User: What surface of the target does this nanobody cover? The target is a DUF2089 domain-containing protein from Planctomycetota.

Target: MALHPLESLSVEDKEFVLRFVLASGSLKDVAQAYGVSYPTLRTRLDQLIARLNEIAAGRTPDPMAELIASMVDRGQLGTKEAMRLLTTHRQSLAQTKEEQRG

Starting nanobody: QVQLVESGGGSVQAGGSLRLSCAASGNLNRILAYGWFRQAPGKEREGVAALLLLEEEAYYADSVKGRFTVSLDNAKNTVYLQMNSLKPEDTALYYCAASKSRLGFLALIPSRYDYWGQGTQVTVSA

Backbone model:
């Protein structure tokens, strides 16, 4: 199961992509909207590009992490509870991968 | 209603280290990111380091990458900024900030933060 790489972005990152496209790629205009300098926003764009390249190279979205994040967004789960769940989940995934490799 | 109180600032010679602390209190149930920002006289406030809580990811300004480390003691609700190999250019008023949003790569942008501390001064002499 593969999600479009953009679907793995947070709401804030998706909003940036939308603003960037609507500004016809003008980082100057987007930087002005965010109240930051052009070089600052350029650095942020480079980091986004690096993130998307990793996803395109096969890093798969985590459905459990997505569910937990959405519950937090809806106010159904507090931050500390979500962090505890995510930590345990990620530890379980790391242990499973280690056991499979060897 | 989140309160942030920074501490740990001071004067140090170049090459030295300091650890800043930011004690968070109040309704932290919706906080999703903590950030450290700094402002030197005559300059704009700039992002230094940020920690995204659900993602367990840290972001750093290029100027501090490799020298500064942000971390959270979740039991104490305290965010730290470990600053090593300090340079005179790091002299600034340092602020702790918190956000109710999942910020992603926007984590170093000041306008995305909802709560701010009063700041702690860091002075690095040559």
């Amino acid at each position: 199961m593969a999600l479009h790489p953009l679907e793995s972005l947070s709401v804030e990152d998706k909003e940036f992509v939308l603003r960037f496209v609507l500004a016809s790629g003008s980082l100057k205009d987007v930087a002005q909207a965010y109240g930051v300098s052009y070089p600052t926003l350029r650095t942020r764009l480079d980091q986004l590009i690096a993130r998307l390249n990793e996803i395109a190279a096969g890093r798969t979205p985590d459905p459990m992490a997505e569910l937990i994040a959405s519950m937090v967004d809806r106010g159904q789960l507090g931050t500390k509870e979500a962090m505890r769940l995510l930590t345990t989940h990620r530890q379980s995934l790391a242990q499973t991968k280690e056991e499979q490799r060897g | 209603q989140v309160q942030l109180v920074e501490s740990g600032g001071g004067s140090v010679q170049a090459g030295g280290s300091l650890r800043l602390s930011c004690a968070a209190s109040g309704n932290l149930n919706r906080i999703l990111a903590y950030g450290w920002f700094r402002q030197a006289p005559g300059k704009e406030r700039e992002g230094v380091a940020a920690l995204l809580l659900l993602e367990e990811e840290a972001y750093y300004a290029d100027s501090v990458k490799g020298r500064f480390t942000v971390s959270l003691d979740n039991a104490k609700n305290t965010v730290y900024l470990q600053m090593n190999s300090l340079k005179p250019e790091d002299t600034a008023l340092y602020y702790c900030a918190a956000s109710k949003s999942r910020l992603g790569f926007l984590a170093l942008i000041p306008s995305r933060y909802d709560y701010w501390g009063q700041g702690t001064q860091v002075t690095v002499s040559a």

Expert: A mostly helical one. The binder's CDR3 lies over target Glu12, Phe16, Tyr34 and Arg44, CDR2 covers Ala69, Val72, Ala82, Met83 and Leu86, and CDR1 meets Gly78 and Thr79. Numbering is sequential along each chain, without an antibody scheme. All structures and outcomes here are computed, and none has been measured.

User: Would L54P+F105Y be a step backward for this binder?

Expert: Yes, predicted binding worsens, and no reliable pose emerges. In the baseline, our starting design, CDR2's Leu54 rests on target Ala69, Val72, Ala82 and Leu86, and CDR3's Phe105 on Asp13, Phe16, Arg44 and Leu48. Both patches are altered, so neither swap can be singled out.

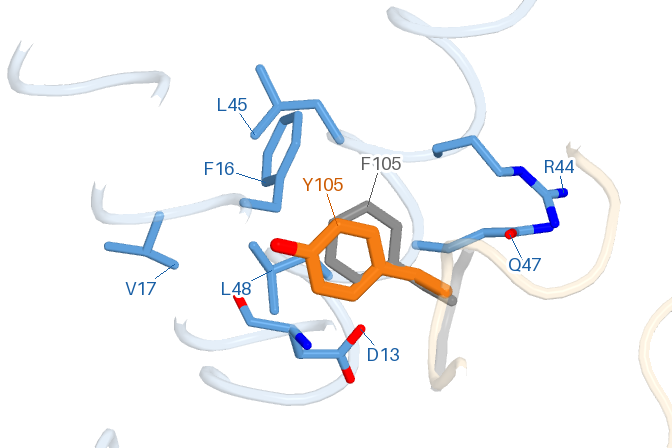
F105Y overlaid on the baseline pose near Asp13, Phe16 and Arg44, with the old side chain gray, the new one orange and target residues blue. Here and below, any dashes link polar atoms that lie close in one sampled model; the discussion ignores those that don't recur across predictions.

User: Does Y59W+R102Y+F105V+L106S improve binding to the target?

Expert: No, it makes predicted binding far worse, with no dependable pose. Binder Arg102 gives up the charge that pairs with target Asp73, while Phe105 and Leu106, both against target Phe16, shrink. Those losses seem likelier causes than the swap at peripheral Tyr59.

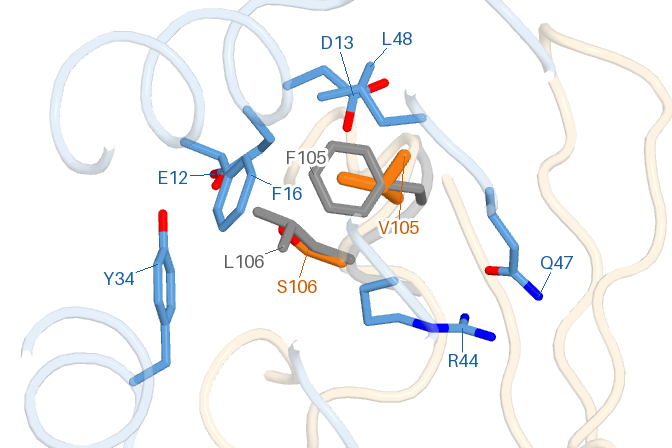
F105V and L106S overlaid on the baseline pose near target Glu12, Phe16 and Tyr34.

User: Might the L32Q+L53G+R102H+F105G mutant be expected to bind more poorly?

Expert: Yes, far poorer binding is expected, and its placement is uncertain. Glycines remove the side chains covering target Met83 and Phe16, glutamine puts a polar group by Val72, and histidine is a poor partner for Asp73. Any of these could contribute.

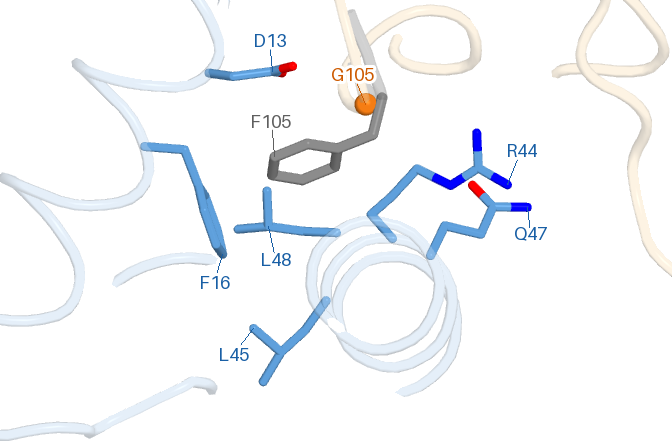
F105G overlaid on the baseline pose near target Phe16, Arg44 and Leu48.

User: Is L54I+E55Y bad news for binding?

Expert: Yes, the prediction is bad news, and no clear pose forms. Binder Glu55 only grazes target Arg90, whereas Leu54 fills the hydrophobic patch around Val72. Isoleucine branches closer to the backbone and may fit differently, though the bulky tyrosine could also be responsible.

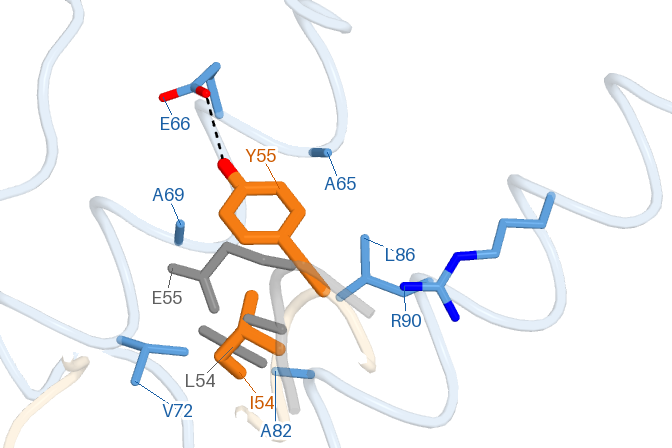
L54I and E55Y near target Ala69, Val72, Leu86 and Arg90.

User: Suppose someone swapped in N29L+L54V+R102K+F105L. Would that be an upgrade?

Expert: No, a large predicted downgrade, without a trustworthy pose. CDR1's Asn29 hydrogen-bonds to target Thr79 in the baseline, and leucine has no polar side chain to offer there. The other swaps keep their general chemistry but shorten three contacting side chains, possibly loosening the fit.

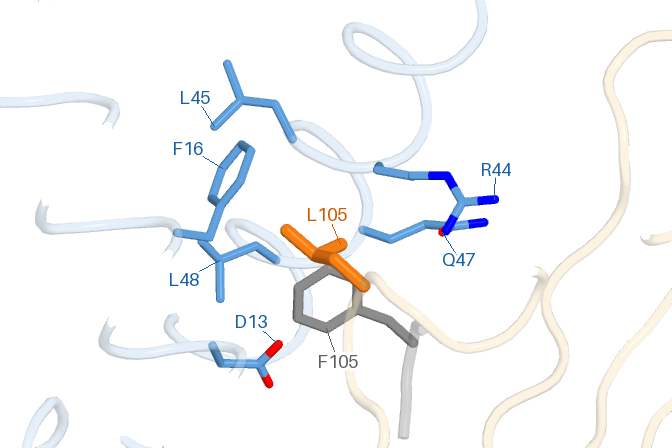
F105L near target Asp13, Phe16, Arg44 and Leu48.

User: Would L54E+R112N set the binder back?

Expert: Yes, modelled binding worsens sharply, and the binder finds no settled position. Glutamate brings a charge to the hydrophobic patch under binder Leu54, which is probably costly. CDR3's Arg112 also gives up its salt bridge to target Glu12, but its share is unclear.

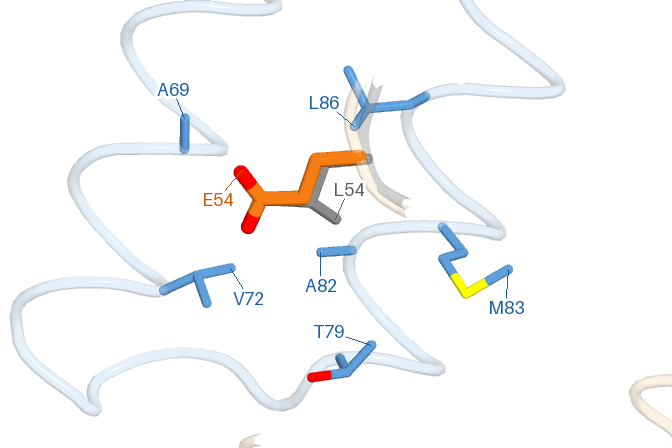
L54E overlaid on the baseline pose near target Ala69, Val72, Ala82 and Leu86.

User: Does A33T+L52E+L54P+E55K improve binding?

Expert: Yes, it is predicted to, and this mutant becomes the baseline. In CDR2, Pro54 covers the same four target residues as leucine. Lys55 forms a salt bridge with target Glu66, lies against Ala65 and Ala69, and takes over the backbone hydrogen bond to Arg90, though it sits near the like-charged Arg51. Binder Thr33 and Glu52 make little or no contact.

Binder Glu56 trades its bridge to target Arg90 for packing on Met83, and the framework's Leu72 and Asn74 reach target Met83 and Lys80. Lysine's new pairing plausibly helps, but no swap is isolated.

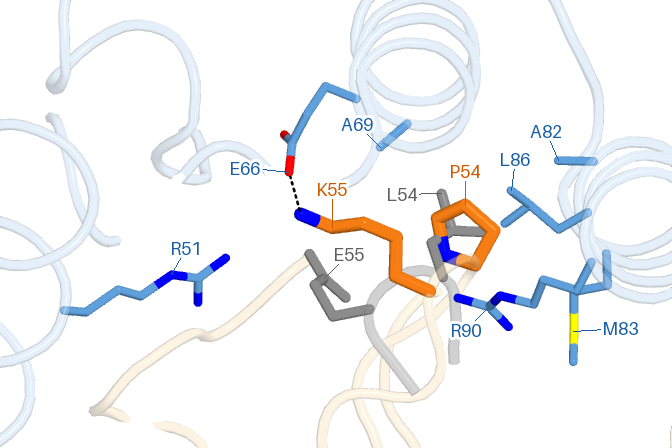
L54P and E55K near target Glu66, Ala69, Leu86 and Arg90.

User: Should I expect I31S+F105Y to bind more poorly?

Expert: Yes, poorer binding is expected, and the pose shifts. Ser31 lacks Ile31's backbone hydrogen bond to target Thr79, and binder Asn29 loses bonds there too. Tyr105 ends up at target Asn53 and Ala56, away from the Phe16 site. Either swap could drive the move.

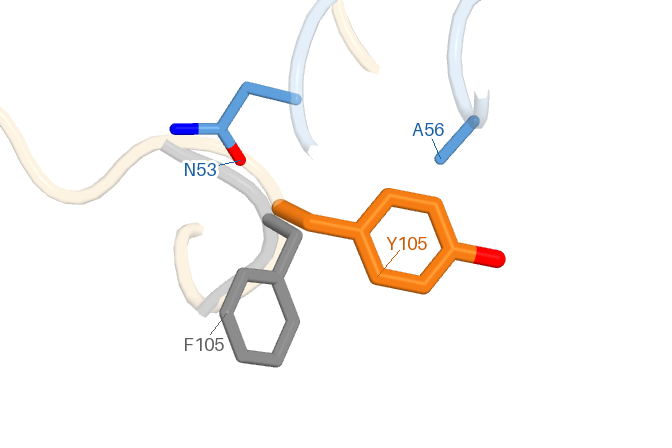
F105Y near target Asn53 and Ala56, with the old binder overlaid on the new pose.

User: Does N29F+Y59F+L103F+L106K spell trouble for binding?

Expert: Yes, serious trouble in the prediction, which gives no firm pose. Phenylalanine cannot reproduce binder Asn29's side-chain hydrogen bonds to the backbone of target Thr79 and Lys80. The mutant also drops Tyr59's bond to target Arg51 and replaces Leu106, which rests on target Tyr34, with a charge. Leu103 has little contact to lose.

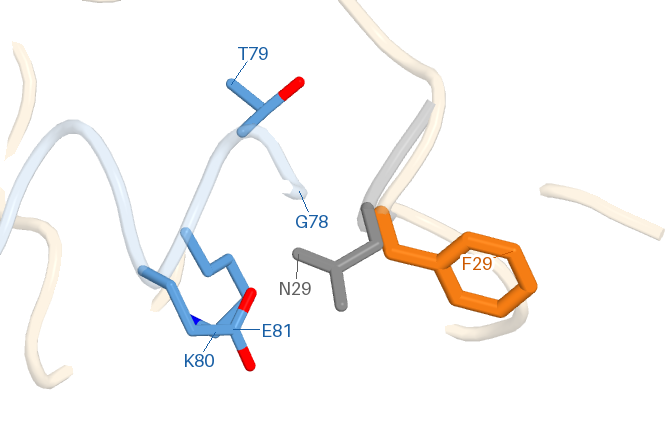
N29F overlaid on the baseline pose near target Gly78, Thr79 and Lys80.

User: Would swapping in P54F+F105D be an upgrade?

Expert: No, a steep predicted downgrade, with no convincing pose. Phenylalanine may be too large for Pro54's place against target Ala69 and Ala82. Aspartate at binder position 105 removes the ring from target Phe16 and brings a negative charge toward Asp13.

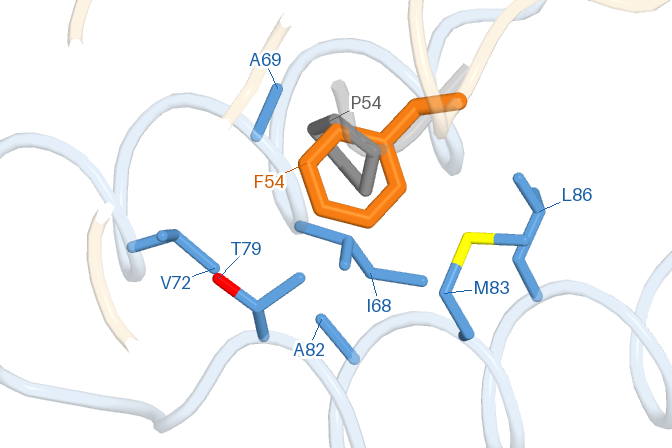
P54F near target Ala69, Val72, Ala82 and Leu86.

User: Would P54A+Y59L be a step backward?

Expert: Yes, predicted binding worsens greatly, and the pose is unresolved. Alanine offers target Val72 and Leu86 less surface than proline and leaves CDR2 more flexible. Leucine removes both the ring of binder Tyr59 and its bond to target Arg51. Either could matter.

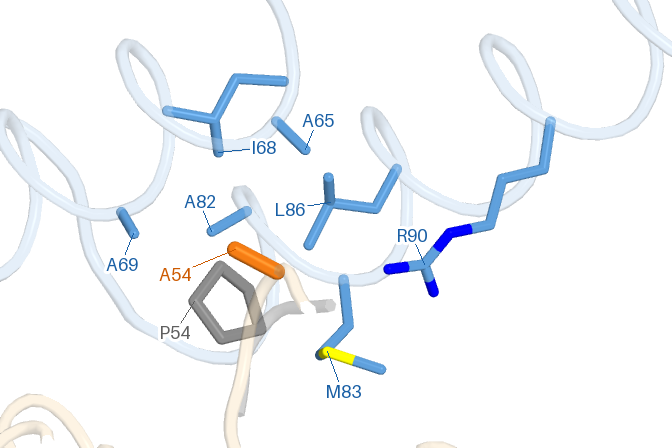
P54A near target Ala69, Ala82 and Leu86.

User: Does N29H+L53F+L108V+R112K improve binding?

Expert: No, it makes predicted binding far worse, leaving no credible pose. In the baseline, these binder positions meet target Thr79, Met83, Arg44 and Glu12, respectively. Histidine may not match asparagine's hydrogen-bond geometry, but with four contacts altered the cause stays open.

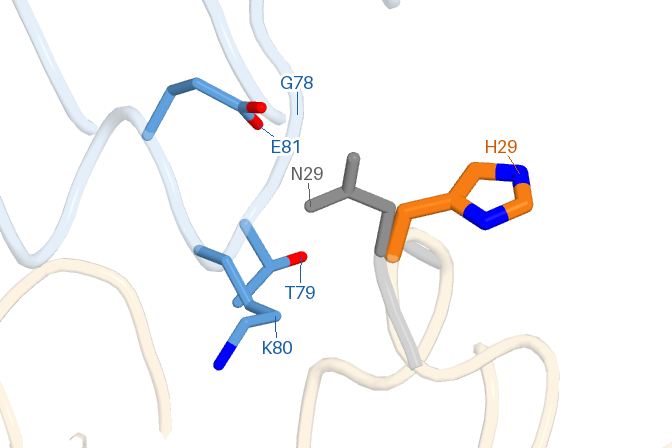
N29H overlaid on the baseline pose near target Gly78, Thr79 and Lys80.

User: Might R30M+K55F+Y59E+L108Y bind more poorly?

Expert: Yes, it should bind less well. Phe55 keeps contact with target Ala65 and Ala69 and adds Leu86, but loses the Glu66 salt bridge and the Arg90 bond. Glu59 pairs with target Arg44 in place of the Arg51 bond, Tyr108 moves from Arg44 to Thr40, and Met30 only brushes Thr79. Binder Glu57 also loses its bridge to target Arg51. The new contacts apparently fail to repay the losses.

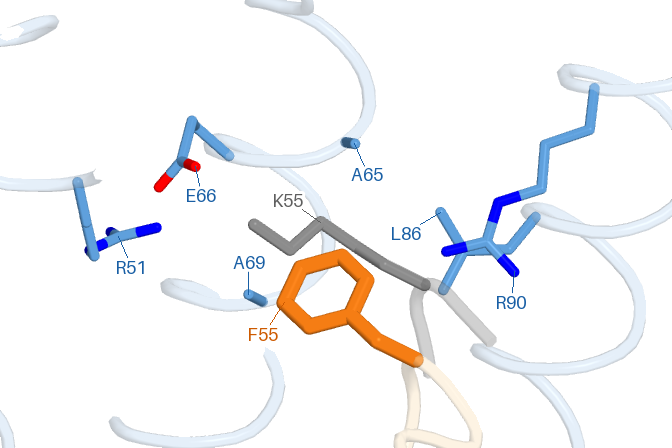
K55F near target Ala65, Glu66, Ala69 and Leu86.

User: Is N29D+K55Y bad news for the binder?

Expert: Yes, very bad news for predicted binding, and no pose is well supported. Unlike binder Asn29, aspartate cannot donate side-chain hydrogen bonds to the target backbone at Thr79 and Lys80. Tyrosine, meanwhile, cannot replace Lys55's charge beside target Glu66.

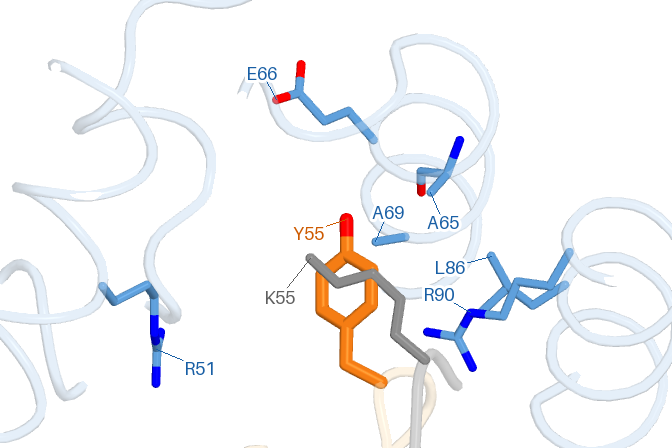
K55Y near target Glu66, Ala69 and Arg90.

User: Suppose N29S+L106V goes in. Is that an upgrade?

Expert: No, a major predicted downgrade, with the placement in doubt. Serine is polar but may be too short for binder Asn29's bonds around target Thr79. Valine likewise has less reach than Leu106 toward target Glu12 and Tyr34.

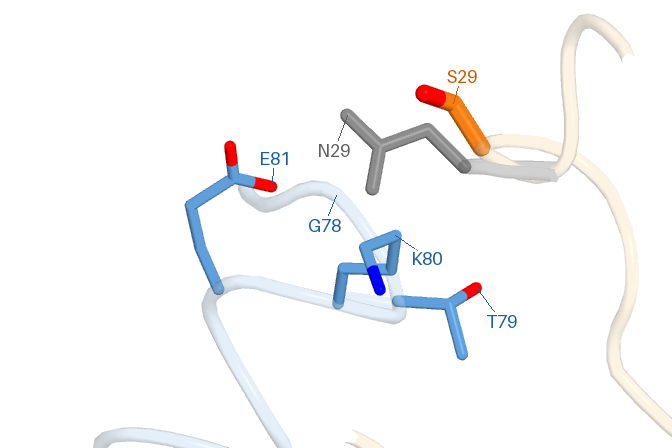
N29S overlaid on the baseline pose near target Gly78, Thr79 and Lys80.

User: Would P54L+E56G+F105R+I109P be a step back?

Expert: Yes, predicted binding worsens, and the binder shifts. Leu54 still covers most of its patch and regains the backbone bond to target Arg90. However, Gly56 loses target Met83, Pro109 loses Val36, and Arg105 leaves the Phe16 site for Asn53. Those losses probably outweigh anything the leucine restores.

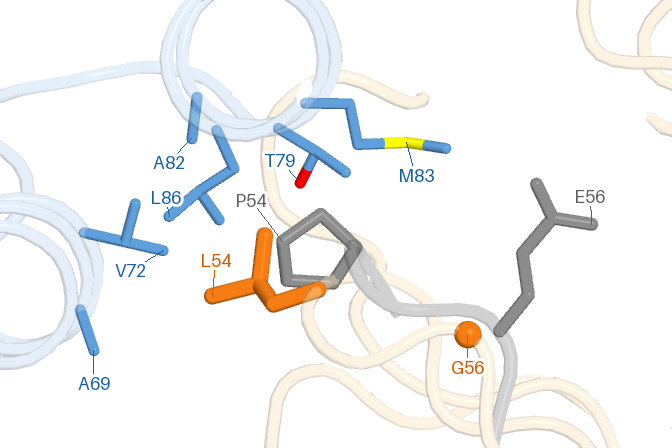
P54L and E56G near target Val72, Met83 and Leu86, with the old binder overlaid on the new pose.

User: Does Y59F+F105Y+A107D+R112Q improve binding?

Expert: Yes, the prediction improves, making this the baseline. Tyr105 stays on target Phe16 and Arg44, adds Glu12 and Tyr34, and hydrogen-bonds to Asp13. Asp107 forms a salt bridge with target Arg44, where alanine made no steady contact. Phe59 trades the Arg51 bond for packing on Arg44, and the binder's framework reaches target Pro39, Thr40 and Thr43.

Gln112 gives up target Glu12 and Tyr34, so Arg112 is evidently dispensable here. F105Y appears in two earlier losing mutants, suggesting that its value depends on the accompanying swaps, perhaps those around target Arg44.

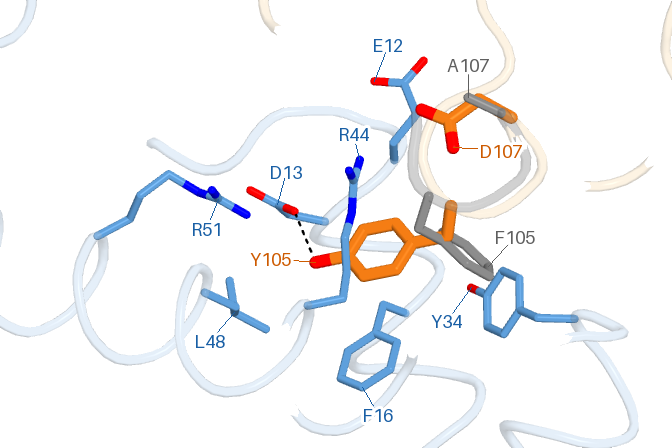
F105Y and A107D near target Asp13, Phe16, Tyr34 and Arg44, with the old binder overlaid on the new pose.

User: Might L103N+G104P be expected to bind more poorly?

Expert: No, it should bind better, and both swaps are kept. In CDR3, Asn103 lies against target Glu12, where leucine had no lasting contact. Pro104 packs against target Arg44 and makes a backbone hydrogen bond to it, whereas glycine only skims it. Binder Ile109 regains target Val36, although a few other contacts fade. Proline may also stiffen the loop usefully, but the two effects cannot be separated.

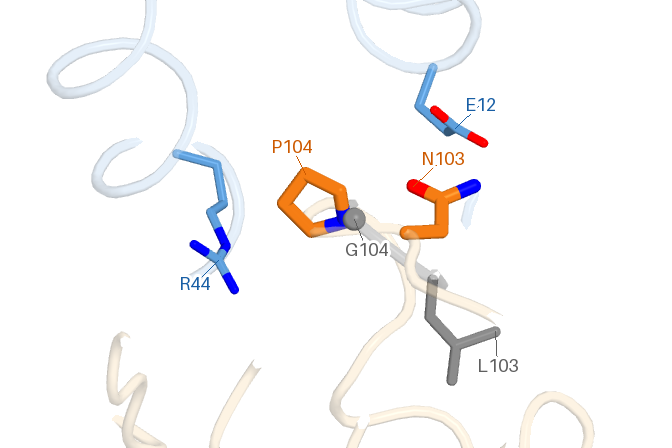
L103N and G104P near target Glu12 and Arg44.

User: Which design comes out best overall?

Expert: That last mutant, which carries A33T+L52E+L54P+E55K, Y59F+F105Y+A107D+R112Q and L103N+G104P. It is predicted to bind far better than the start, with a confidently modelled interface.

Final nanobody: QVQLVESGGGSVQAGGSLRLSCAASGNLNRILTYGWFRQAPGKEREGVAALELPKEEAFYADSVKGRFTVSLDNAKNTVYLQMNSLKPEDTALYYCAASKSRNPYLDLIPSQYDYWGQGTQVTVSA

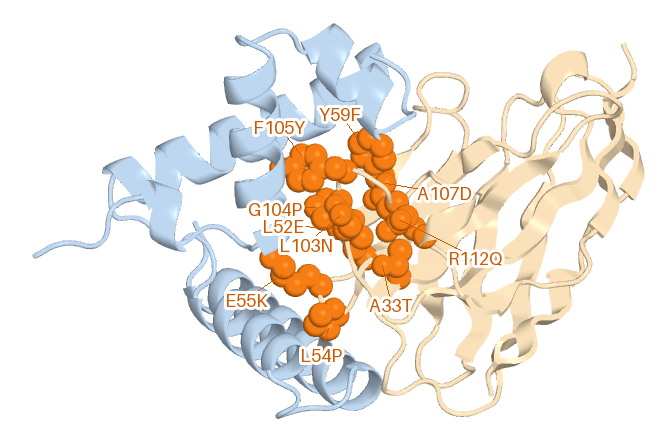
The whole final complex, with the target pale blue, the binder pale orange and side chains that differ from the start as orange spheres.

User: What does this target want from a binder?

Expert: The predictions favor surrounding target Arg44 with acidic partners, binder Glu52 and Asp107, and packing from Phe59 and Pro104. Beside these, they favor an aromatic ring at binder position 105 against target Phe16, with tyrosine also bonding to Asp13, and hydrophobic Leu106 and Ile109 on target Tyr34 and Val36.

On the other patch, they favor proline or leucine at binder position 54 against target Ala69, Val72, Ala82 and Leu86, with Leu53 on Met83. Positive side chains, binder Lys55 and Arg102, suit target Glu66 and Asp73, and binder Asn29 supplies hydrogen bonds at Thr79 and Lys80.

They disfavor replacing binder Asn29 or Arg102, removing the ring at 105, shrinking Leu106, placing charge or a large aromatic at 54, and using aromatics at 55. Every mutant combines several swaps, so these preferences are inferences, and real binding remains unknown.